# Fitting a nanobody to a bacterial Ig-like domain-containing protein

The binder, a nanobody, covers a surface of a bacterial Ig-like domain-containing protein made of a short helix, neighbouring strands rich in hydrophobic side chains, and adjoining loops. CDR1 lies against a strand and its loop, CDR2 spans helix and strands, and CDR3 runs along the helix.

Target sequence: MSPPVYTRRLSATEIKAGFIMILKGSLKLFPPPGEKFTLHVKRKEFQVRIHKVSCKCRGPDKPHFHWYLDASEFINLIPSKAKTEVTLFKVKEGVYQLEVLK

Starting nanobody: QVQLVESGGGVVQTGDSLMLSCTVSGHSEYFFIVGWFRQTPRKQREFVAAIFNFGRFTIYGNSVKGRFTVSRDNAKNMVYLRMNSLKPEDTAVYFCAVGGDLDSDPEYSEEYAYWGQGTQVTVSS

Predicted structure:
């Protein structure tokens, strides 16, 4: 079996703004939100963390959350076209890799 | 329900600066993206800038990049567009909009559900 990976087809918004959304169901693949870790991108490494932001987009009585990586320092290493697919996966404790699939 | 009111428009000279404000009222906490657009009578609505309610993420249209700055004061539910080095081609009605989808392209006006009435900016040569 392959180790679990996070796969994301990046939206135009993510690429243009410089962030990568992390879906709630995939948070267990990463360190807890707020905890720093190392991310390798094209033989470079970056210190990153998952940020949490609250949202009431389903009504004021139904708050929910979104999670993202700030990609502003490395988004220029990823193809700028919408729907570019990336994978993020653990290499060792506290160290992750981003790969571009297409 | 959701209301957006732009202000700060006016008549200025080429090279001047101007700051527009957008007040978002109602359920403003629903909206991750506030976009600025502009329109002239004979052209399609053009994307100007967008700002997110998290981080310091912004997007600029190519024609304004380097000259315009969008900012946000969440405590006041306000978004600002500071326009520097204005040119006659910046003359337009400026609109703010909310309701953009994080999975779509924020540069497309049809992605926004709620719009203000607009404020006129006129730049004399």
């Amino acid at each position: 079996m392959s180790p679990p990976v996070y796969t994301r087809r990046l939206s135009a918004t993510e690429i243009k703004a410089g962030f990568i959304m992390i879906l709630k169901g995939s948070l267990k693949l990463f360190p807890p939100p707020g905890e720093k870790f190392t991310l390798h991108v094209k033989r470079k490494e970056f210190q990153v963390r998952i940020h949490k932001v609250s949202c009431k987009c389903r009504g004021p009585d139904k708050p929910h959350f979104h999670w993202y990586l700030d990609a502003s320092e490395f988004i220029n290493l990823i193809p700028s076209k919408a729907k570019t697919e990336v994978t993020l996966f653990k290499v060792k404790e506290g160290v992750y890799q981003l790969e571009v699939l297409k | 329900q959701v209301q957006l009111v732009e202000s700060g428009g006016g008549v200025v000279q080429t090279g001047d600066s101007l700051m527009l404000s957008c007040t978002v009222s109602g359920h403003s906490e629903y909206f991750f993206i506030v976009g600025w657009f502009r329109q002239t009578p004979r052209k399609q609505r053009e994307f100007v800038a967008a700002i997110f309610n998290f981080g310091r993420f912004t997007i600029y249209g190519n024609s304004v990049k380097g000259r315009f700055t969008v900012s946000r004061d969440n405590a006041k539910n306000m978004v600002y567009l500071r326009m520097n080095s204005l040119k006659p081609e910046d003359t337009a009605v400026y609109f703010c909009a909310v309701g953009g989808d994080l999975d779509s392209d924020p540069e497309y006006s049809e992605e926004y559900a709620y719009w203000g009435q607009g404020t006129q900016v006129t730049v004399s040569s």

All structures and binding effects here are computed predictions, not laboratory measurements. Numbering is sequential along each chain and follows no antibody scheme. Every replacement is in the binder, and each mutant is built from and compared with the reference, the best design so far.

## Y30->S

Problem: What does Y30->S in CDR1 do to binding?

Solution: Predicted affinity is about unchanged, and the starting design remains the reference. Y30 rests against target K56, C57, G59 and P60, whereas the small serine only grazes C55, K56 and C57. The ring's packing apparently adds little.

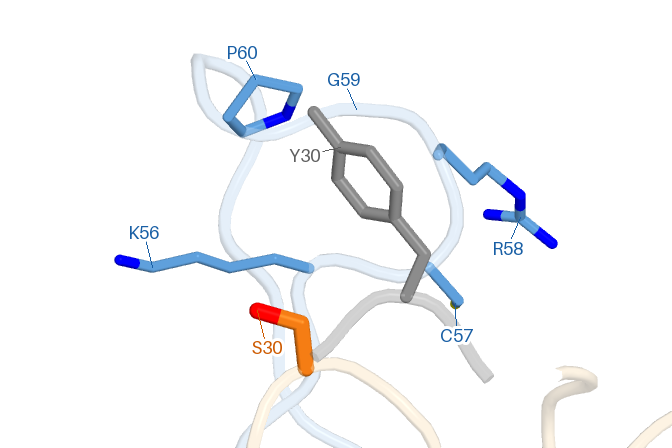
Y30->S beside target K56, C57 and P60, with the old side chain gray, the new one orange and target residues blue. The close-ups each come from a single predicted structure, whose polar contacts are dashed; the description keeps to bonds found in a majority of the models.

## P106->A

Problem: How does P106->A in CDR3 fare?

Solution: It is predicted to improve binding and becomes the reference. Proline packs against target T13, while alanine hydrogen-bonds to it through the backbone. Alanine has the backbone NH that proline lacks, which may explain the gain, even though binder L102 loses its bond to target S11 and binder D105 its salt bridge to target K16.

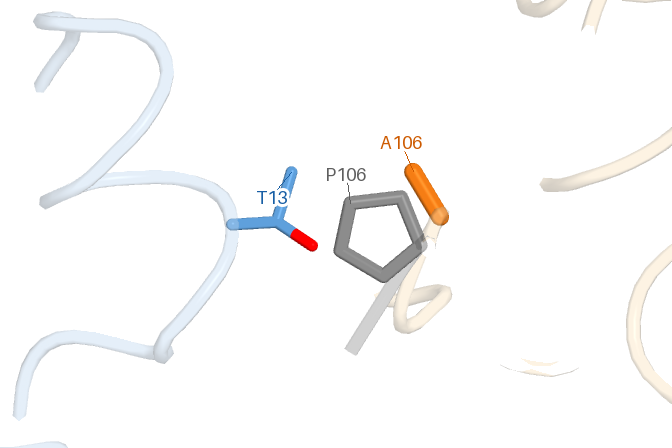
P106->A next to target T13.

## F54->W

Problem: What follows from F54->W in CDR2?

Solution: Predicted affinity falls, so F54 stays. Phenylalanine contacts target F19, V53 and Y68; tryptophan keeps the last two but loses F19. The larger indole probably fits this hydrophobic patch less well.

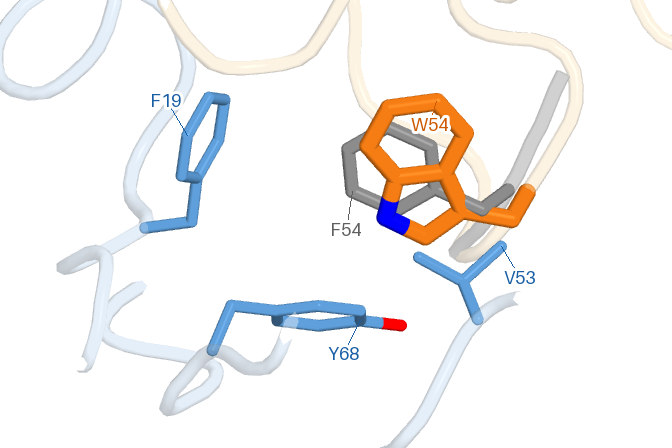
F54->W among target F19, V53 and Y68.

## F57->H

Problem: How does F57->H in CDR2 affect binding?

Solution: It brings a large predicted loss and is discarded. F57 lies across target A17, G18, F19, Y68 and D70. The mutant cannot be placed reliably on the target, so its contacts are unknown, but a smaller, more polar ring plausibly covers this patch poorly.

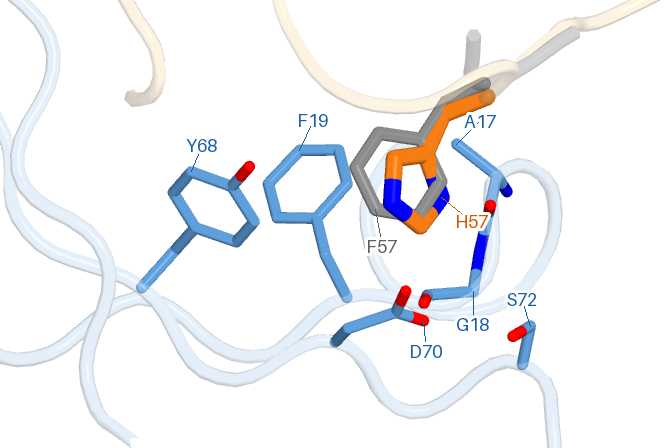
F57->H with target A17, G18, F19, Y68 and D70.

## D103->S

Problem: What is the effect of D103->S in CDR3?

Solution: Predicted binding holds level, and the reference stands. D103 forms a salt bridge with target R8, while serine merely brushes S11. Binder D105 regains its salt bridge to target K16, perhaps in compensation.

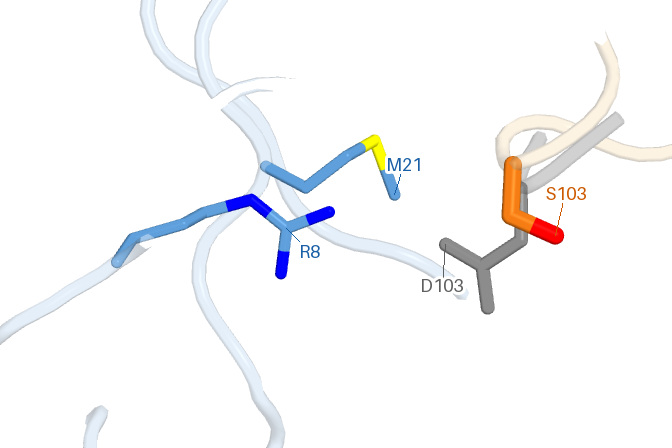
D103->S near target R8 and M21.

## F32->L + D101->L

Problem: What happens with F32->L + D101->L, in CDR1 and CDR3?

Solution: The pair is predicted to strengthen binding and is carried forward. L32 keeps phenylalanine's contacts with target C55 and H66 but not V53. Position 101 trades faint contact with target C57 and H66 for faint contact with T13.

Nearby, the backbone of binder L102 bonds to target S11 again, and binder S104 gains a backbone-to-backbone hydrogen bond with target T13. Better seating of CDR3 may be the reason, though neither replacement can be credited alone.

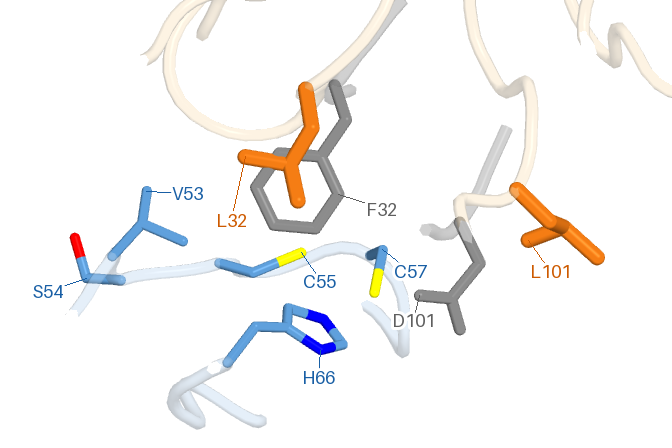
F32->L + D101->L with target V53, C55, C57 and H66.

## Y30->S + F57->Y

Problem: How does Y30->S + F57->Y, in CDR1 and CDR2, compare with the reference?

Solution: It is expected to hurt binding greatly and is dropped. The binder shifts, and position 30 leaves target K56 and P60 to skim V53 and S54. Y57 meets target K16 and A17, giving up G18, F19, Y68 and D70. Since Y30->S alone was neutral earlier, the added hydroxyl at 57 is the likelier cause.

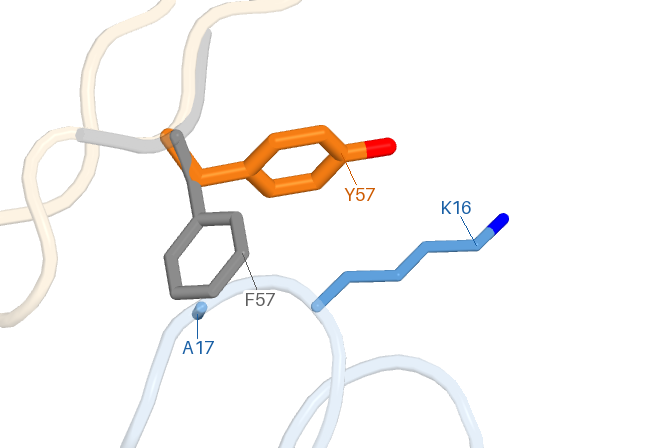
F57->Y by target K16 and A17, with the old binder laid onto the new pose.

## S104->T

Problem: What does S104->T in CDR3 do?

Solution: It is predicted to weaken binding, so serine stays. Threonine retains a hydrogen bond to target T13 but loses serine's backbone-to-backbone bonds with A12 and T13. Its extra methyl group may keep the main chain from settling against the helix.

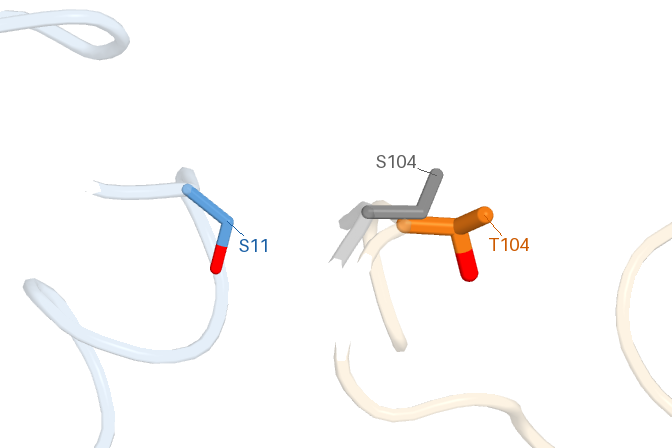
S104->T beside target S11.

## L102->N + D103->N

Problem: What results from L102->N + D103->N in CDR3?

Solution: The result is a predicted loss, and neither replacement is kept. L102 contacts target M21 and H66 and bonds to S11 through its backbone. In the mutant's shifted pose, N102 only grazes target C57 and N103 has no lasting partner. Losing leucine's hydrophobic contact is a plausible cause, although binder L101 moves onto target M21 and the two replacements are not separated.

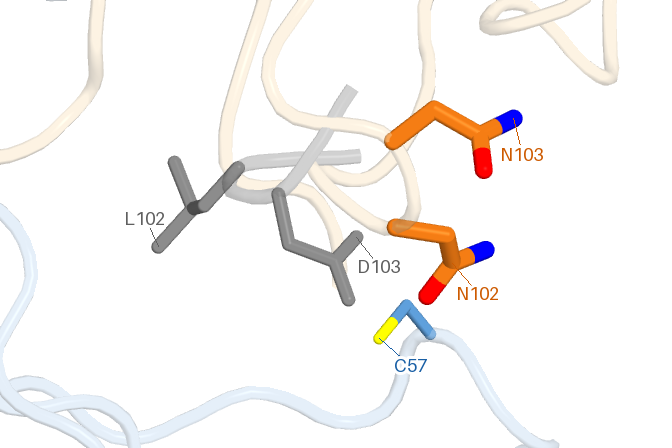
L102->N + D103->N near target C57, with the old binder superimposed on the new pose.

## D103->S + E107->W

Problem: How does binding respond to D103->S + E107->W in CDR3?

Solution: Predicted affinity falls sharply, and the reference is retained. W107 lies against target A12, T13 and K16 but cannot form glutamate's salt bridge with K16. Position 103 loses its light contact with target R8 and S11, and binder L102 comes away from target S11, M21 and H66. D103->S was neutral on an earlier reference, so suspicion falls on the bulky, uncharged tryptophan.

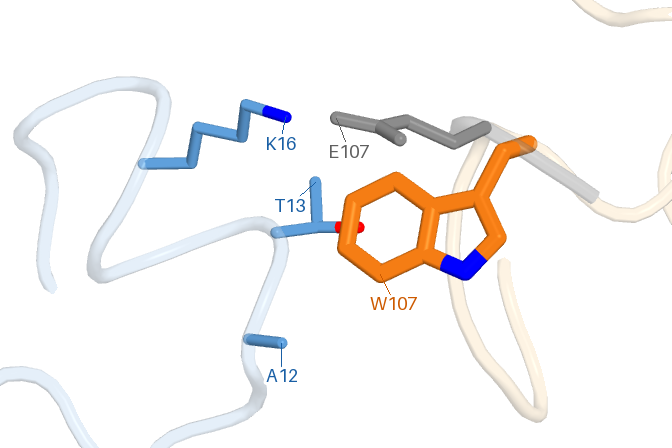
E107->W with target A12, T13 and K16.

## L32->I

Problem: What difference does L32->I in CDR1 make?

Solution: It is predicted to impair binding, so leucine remains. Leucine reaches target C55 and H66, isoleucine only C55. The two are equal in size, which suggests that branching closer to the backbone suits this site less well.

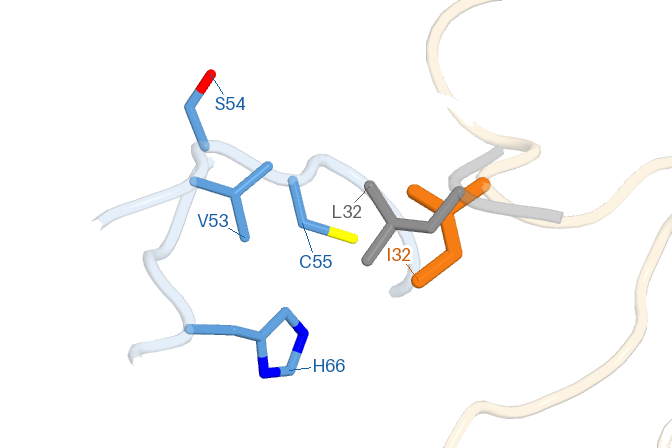
L32->I beside target V53, C55 and H66.

## F54->Y

Problem: How does F54->Y in CDR2 fare?

Solution: A large predicted loss rules it out. Tyrosine keeps target V53 but loses F19 and Y68, and binder Y30 slips off target P60. A hydroxyl is costly to bury without a partner and may push the ring out of place. Like tryptophan, tyrosine adds bulk and a polar group here and forfeits F19.

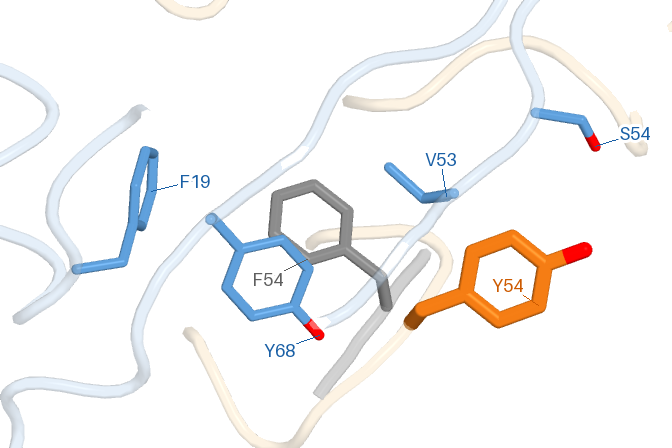
F54->Y among target F19, V53 and Y68.

## G100->S + L101->N

Problem: What is the effect of G100->S + L101->N in CDR3?

Solution: Predicted affinity rises, making this mutant the reference. Glycine has no stable contact, whereas S100 sits against target C57. Position 101 just brushes target T13 before and after. Binder A106 gains packing with T13, and binder D103 forms a salt bridge with target R8 while nearing the like-charged E14. Binder L102 loses target H66. The new contact and a less flexible loop may both contribute, but the credit belongs to the pair.

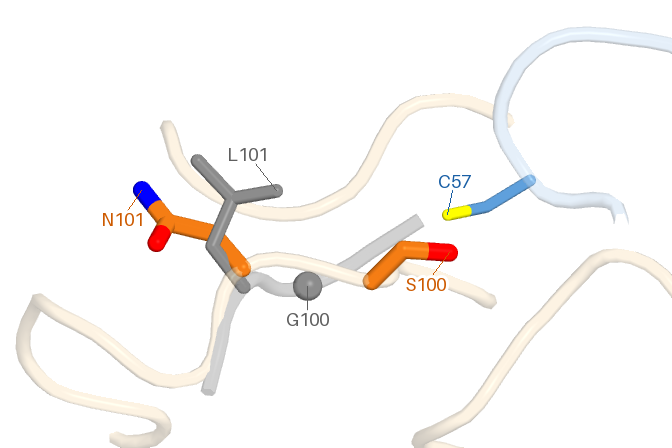
G100->S + L101->N near target C57.

## Y30->S

Problem: What does Y30->S in CDR1 do on this reference?

Solution: It again makes no appreciable predicted difference, and Y30 stays. Tyrosine contacts target K56 and P60, while serine keeps only K56. Reaching P60 seems dispensable.

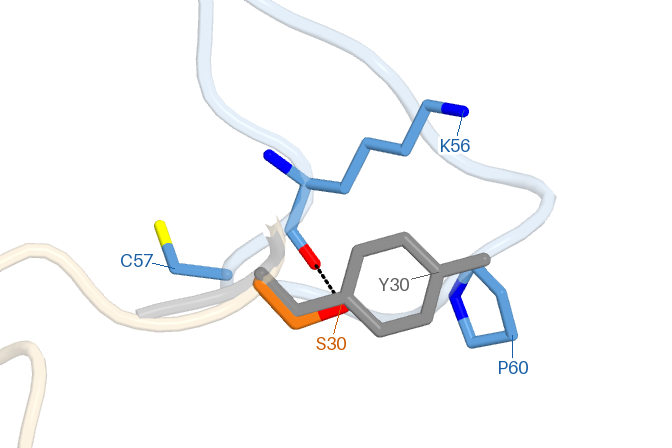
Y30->S with target K56, C57 and P60.

## E29->K + G55->D

Problem: What follows from E29->K + G55->D, in CDR1 and CDR2?

Solution: Binding is expected to stay much the same, so the pair is not adopted. K29 loses glutamate's faint contact with target K56. Where glycine only skims target Y68, D55 packs against it and forms a hydrogen bond, but also approaches the negatively charged target D70. Repulsion may cancel the benefit of the new contacts.

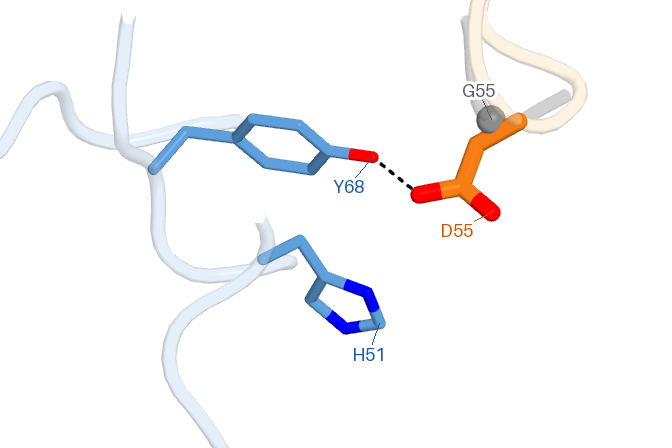
G55->D beside target H51 and Y68.

## F52->L

Problem: How does F52->L in CDR2 affect binding?

Solution: The predicted effect is neutral, and F52 is retained. Phenylalanine touches target T13, A17 and F19, leucine only F19, while binder I59 picks up T13. A smaller hydrophobic side chain appears sufficient, perhaps because I59 fills in.

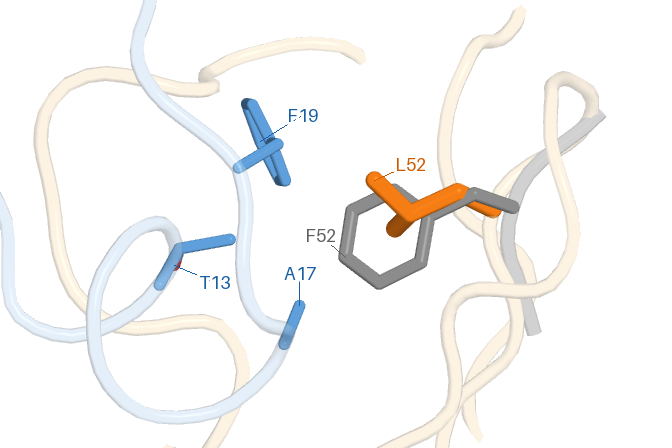
F52->L with target T13, A17 and F19.

## F52->W + F57->V

Problem: What happens with F52->W + F57->V in CDR2?

Solution: The pair is predicted to impair binding severely and is set aside. Both phenylalanines contact target A17 and F19 in the reference, but the mutant has no trustworthy modelled arrangement to compare. Tryptophan may crowd one site while valine underfills the other; their separate effects are unknown.

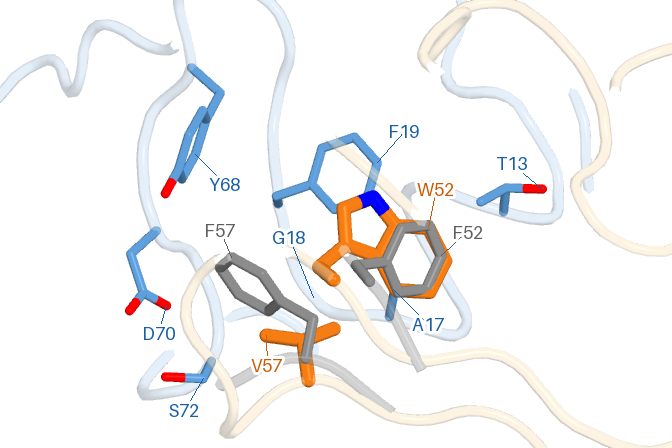
F52->W + F57->V with target T13, A17, F19, Y68 and D70.

## L102->P

Problem: What does L102->P in CDR3 do?

Solution: Predicted affinity falls steeply, so L102 stays. Proline keeps target M21 and adds H66, but the backbone bond to S11 disappears. Binder S104 also loses its main-chain pairing with target T13, and binder D105 its contacts with target A12 and K16. Proline's rigid ring and missing NH probably disrupt this whole stretch.

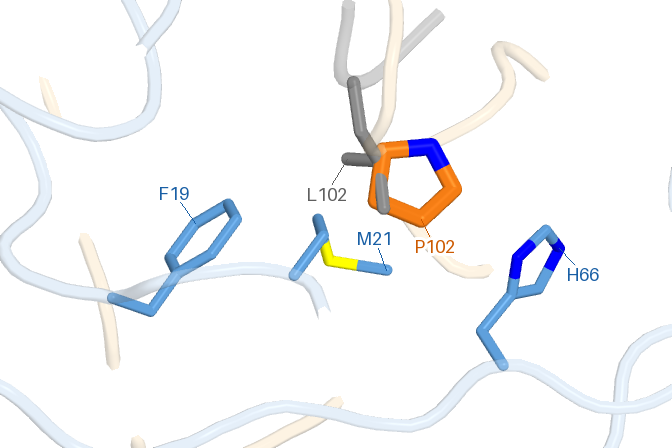
L102->P near target F19, M21 and H66.

## F52->Y

Problem: How does binding respond to F52->Y in CDR2?

Solution: It is predicted to weaken greatly, and the reference stands. Tyrosine keeps target F19 and loses T13 and A17, but so does the tolerated leucine, so those contacts do not explain the result. Here binder L102 also loses its bond to target S11, and binder S104 its main-chain pairing with target T13. The added hydroxyl may disturb CDR3.

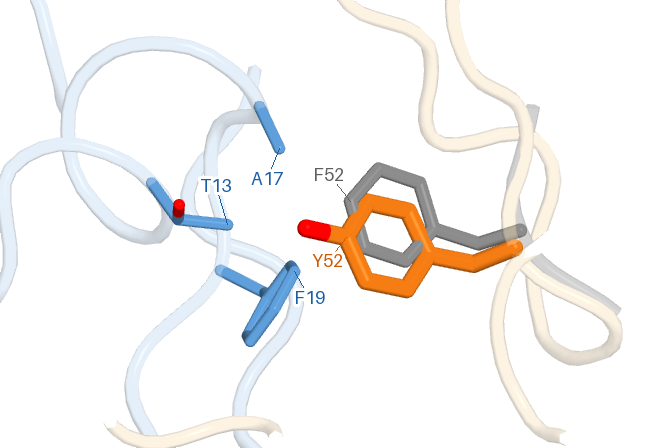
F52->Y beside target T13, A17 and F19.

## The final design

The best design overall carries F32->L + G100->S + D101->N + P106->A, with position 101 reaching asparagine by way of leucine. It shows a large predicted gain over the start, and its interface is modelled with confidence.

Final sequence: QVQLVESGGGVVQTGDSLMLSCTVSGHSEYFLIVGWFRQTPRKQREFVAAIFNFGRFTIYGNSVKGRFTVSRDNAKNMVYLRMNSLKPEDTAVYFCAVGSNLDSDAEYSEEYAYWGQGTQVTVSS

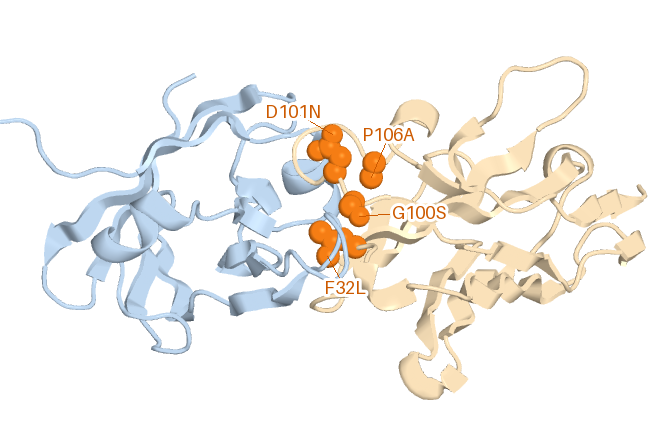
The whole final complex, with the target pale blue, the binder pale orange and side chains that differ from the start as orange spheres.

## What this target wants from a binder

The predictions favor a hydrophobic CDR2 over target A17, F19, V53 and Y68. Phenylalanine is the best residue tried at binder positions 54 and 57, while 52 accepts phenylalanine or leucine.

Along the helix, they favor a CDR3 whose backbone can hydrogen-bond to target S11, A12 and T13, with small side chains in binder S104 and A106. Binder L102 supplies hydrophobic contact with target M21, and the acidic D105 and E107 pair with target K16. Near target C55 and C57, leucine is preferred to isoleucine at binder position 32, and S100 with N101 is favored as a pair. Binder positions 30 and 103 tolerate serine.

The replacements to avoid, according to the predictions, are tyrosine, tryptophan or histidine where tried in the CDR2 cluster, proline at 102 or 106, threonine at 104, and probably asparagine at 102 and tryptophan at 107.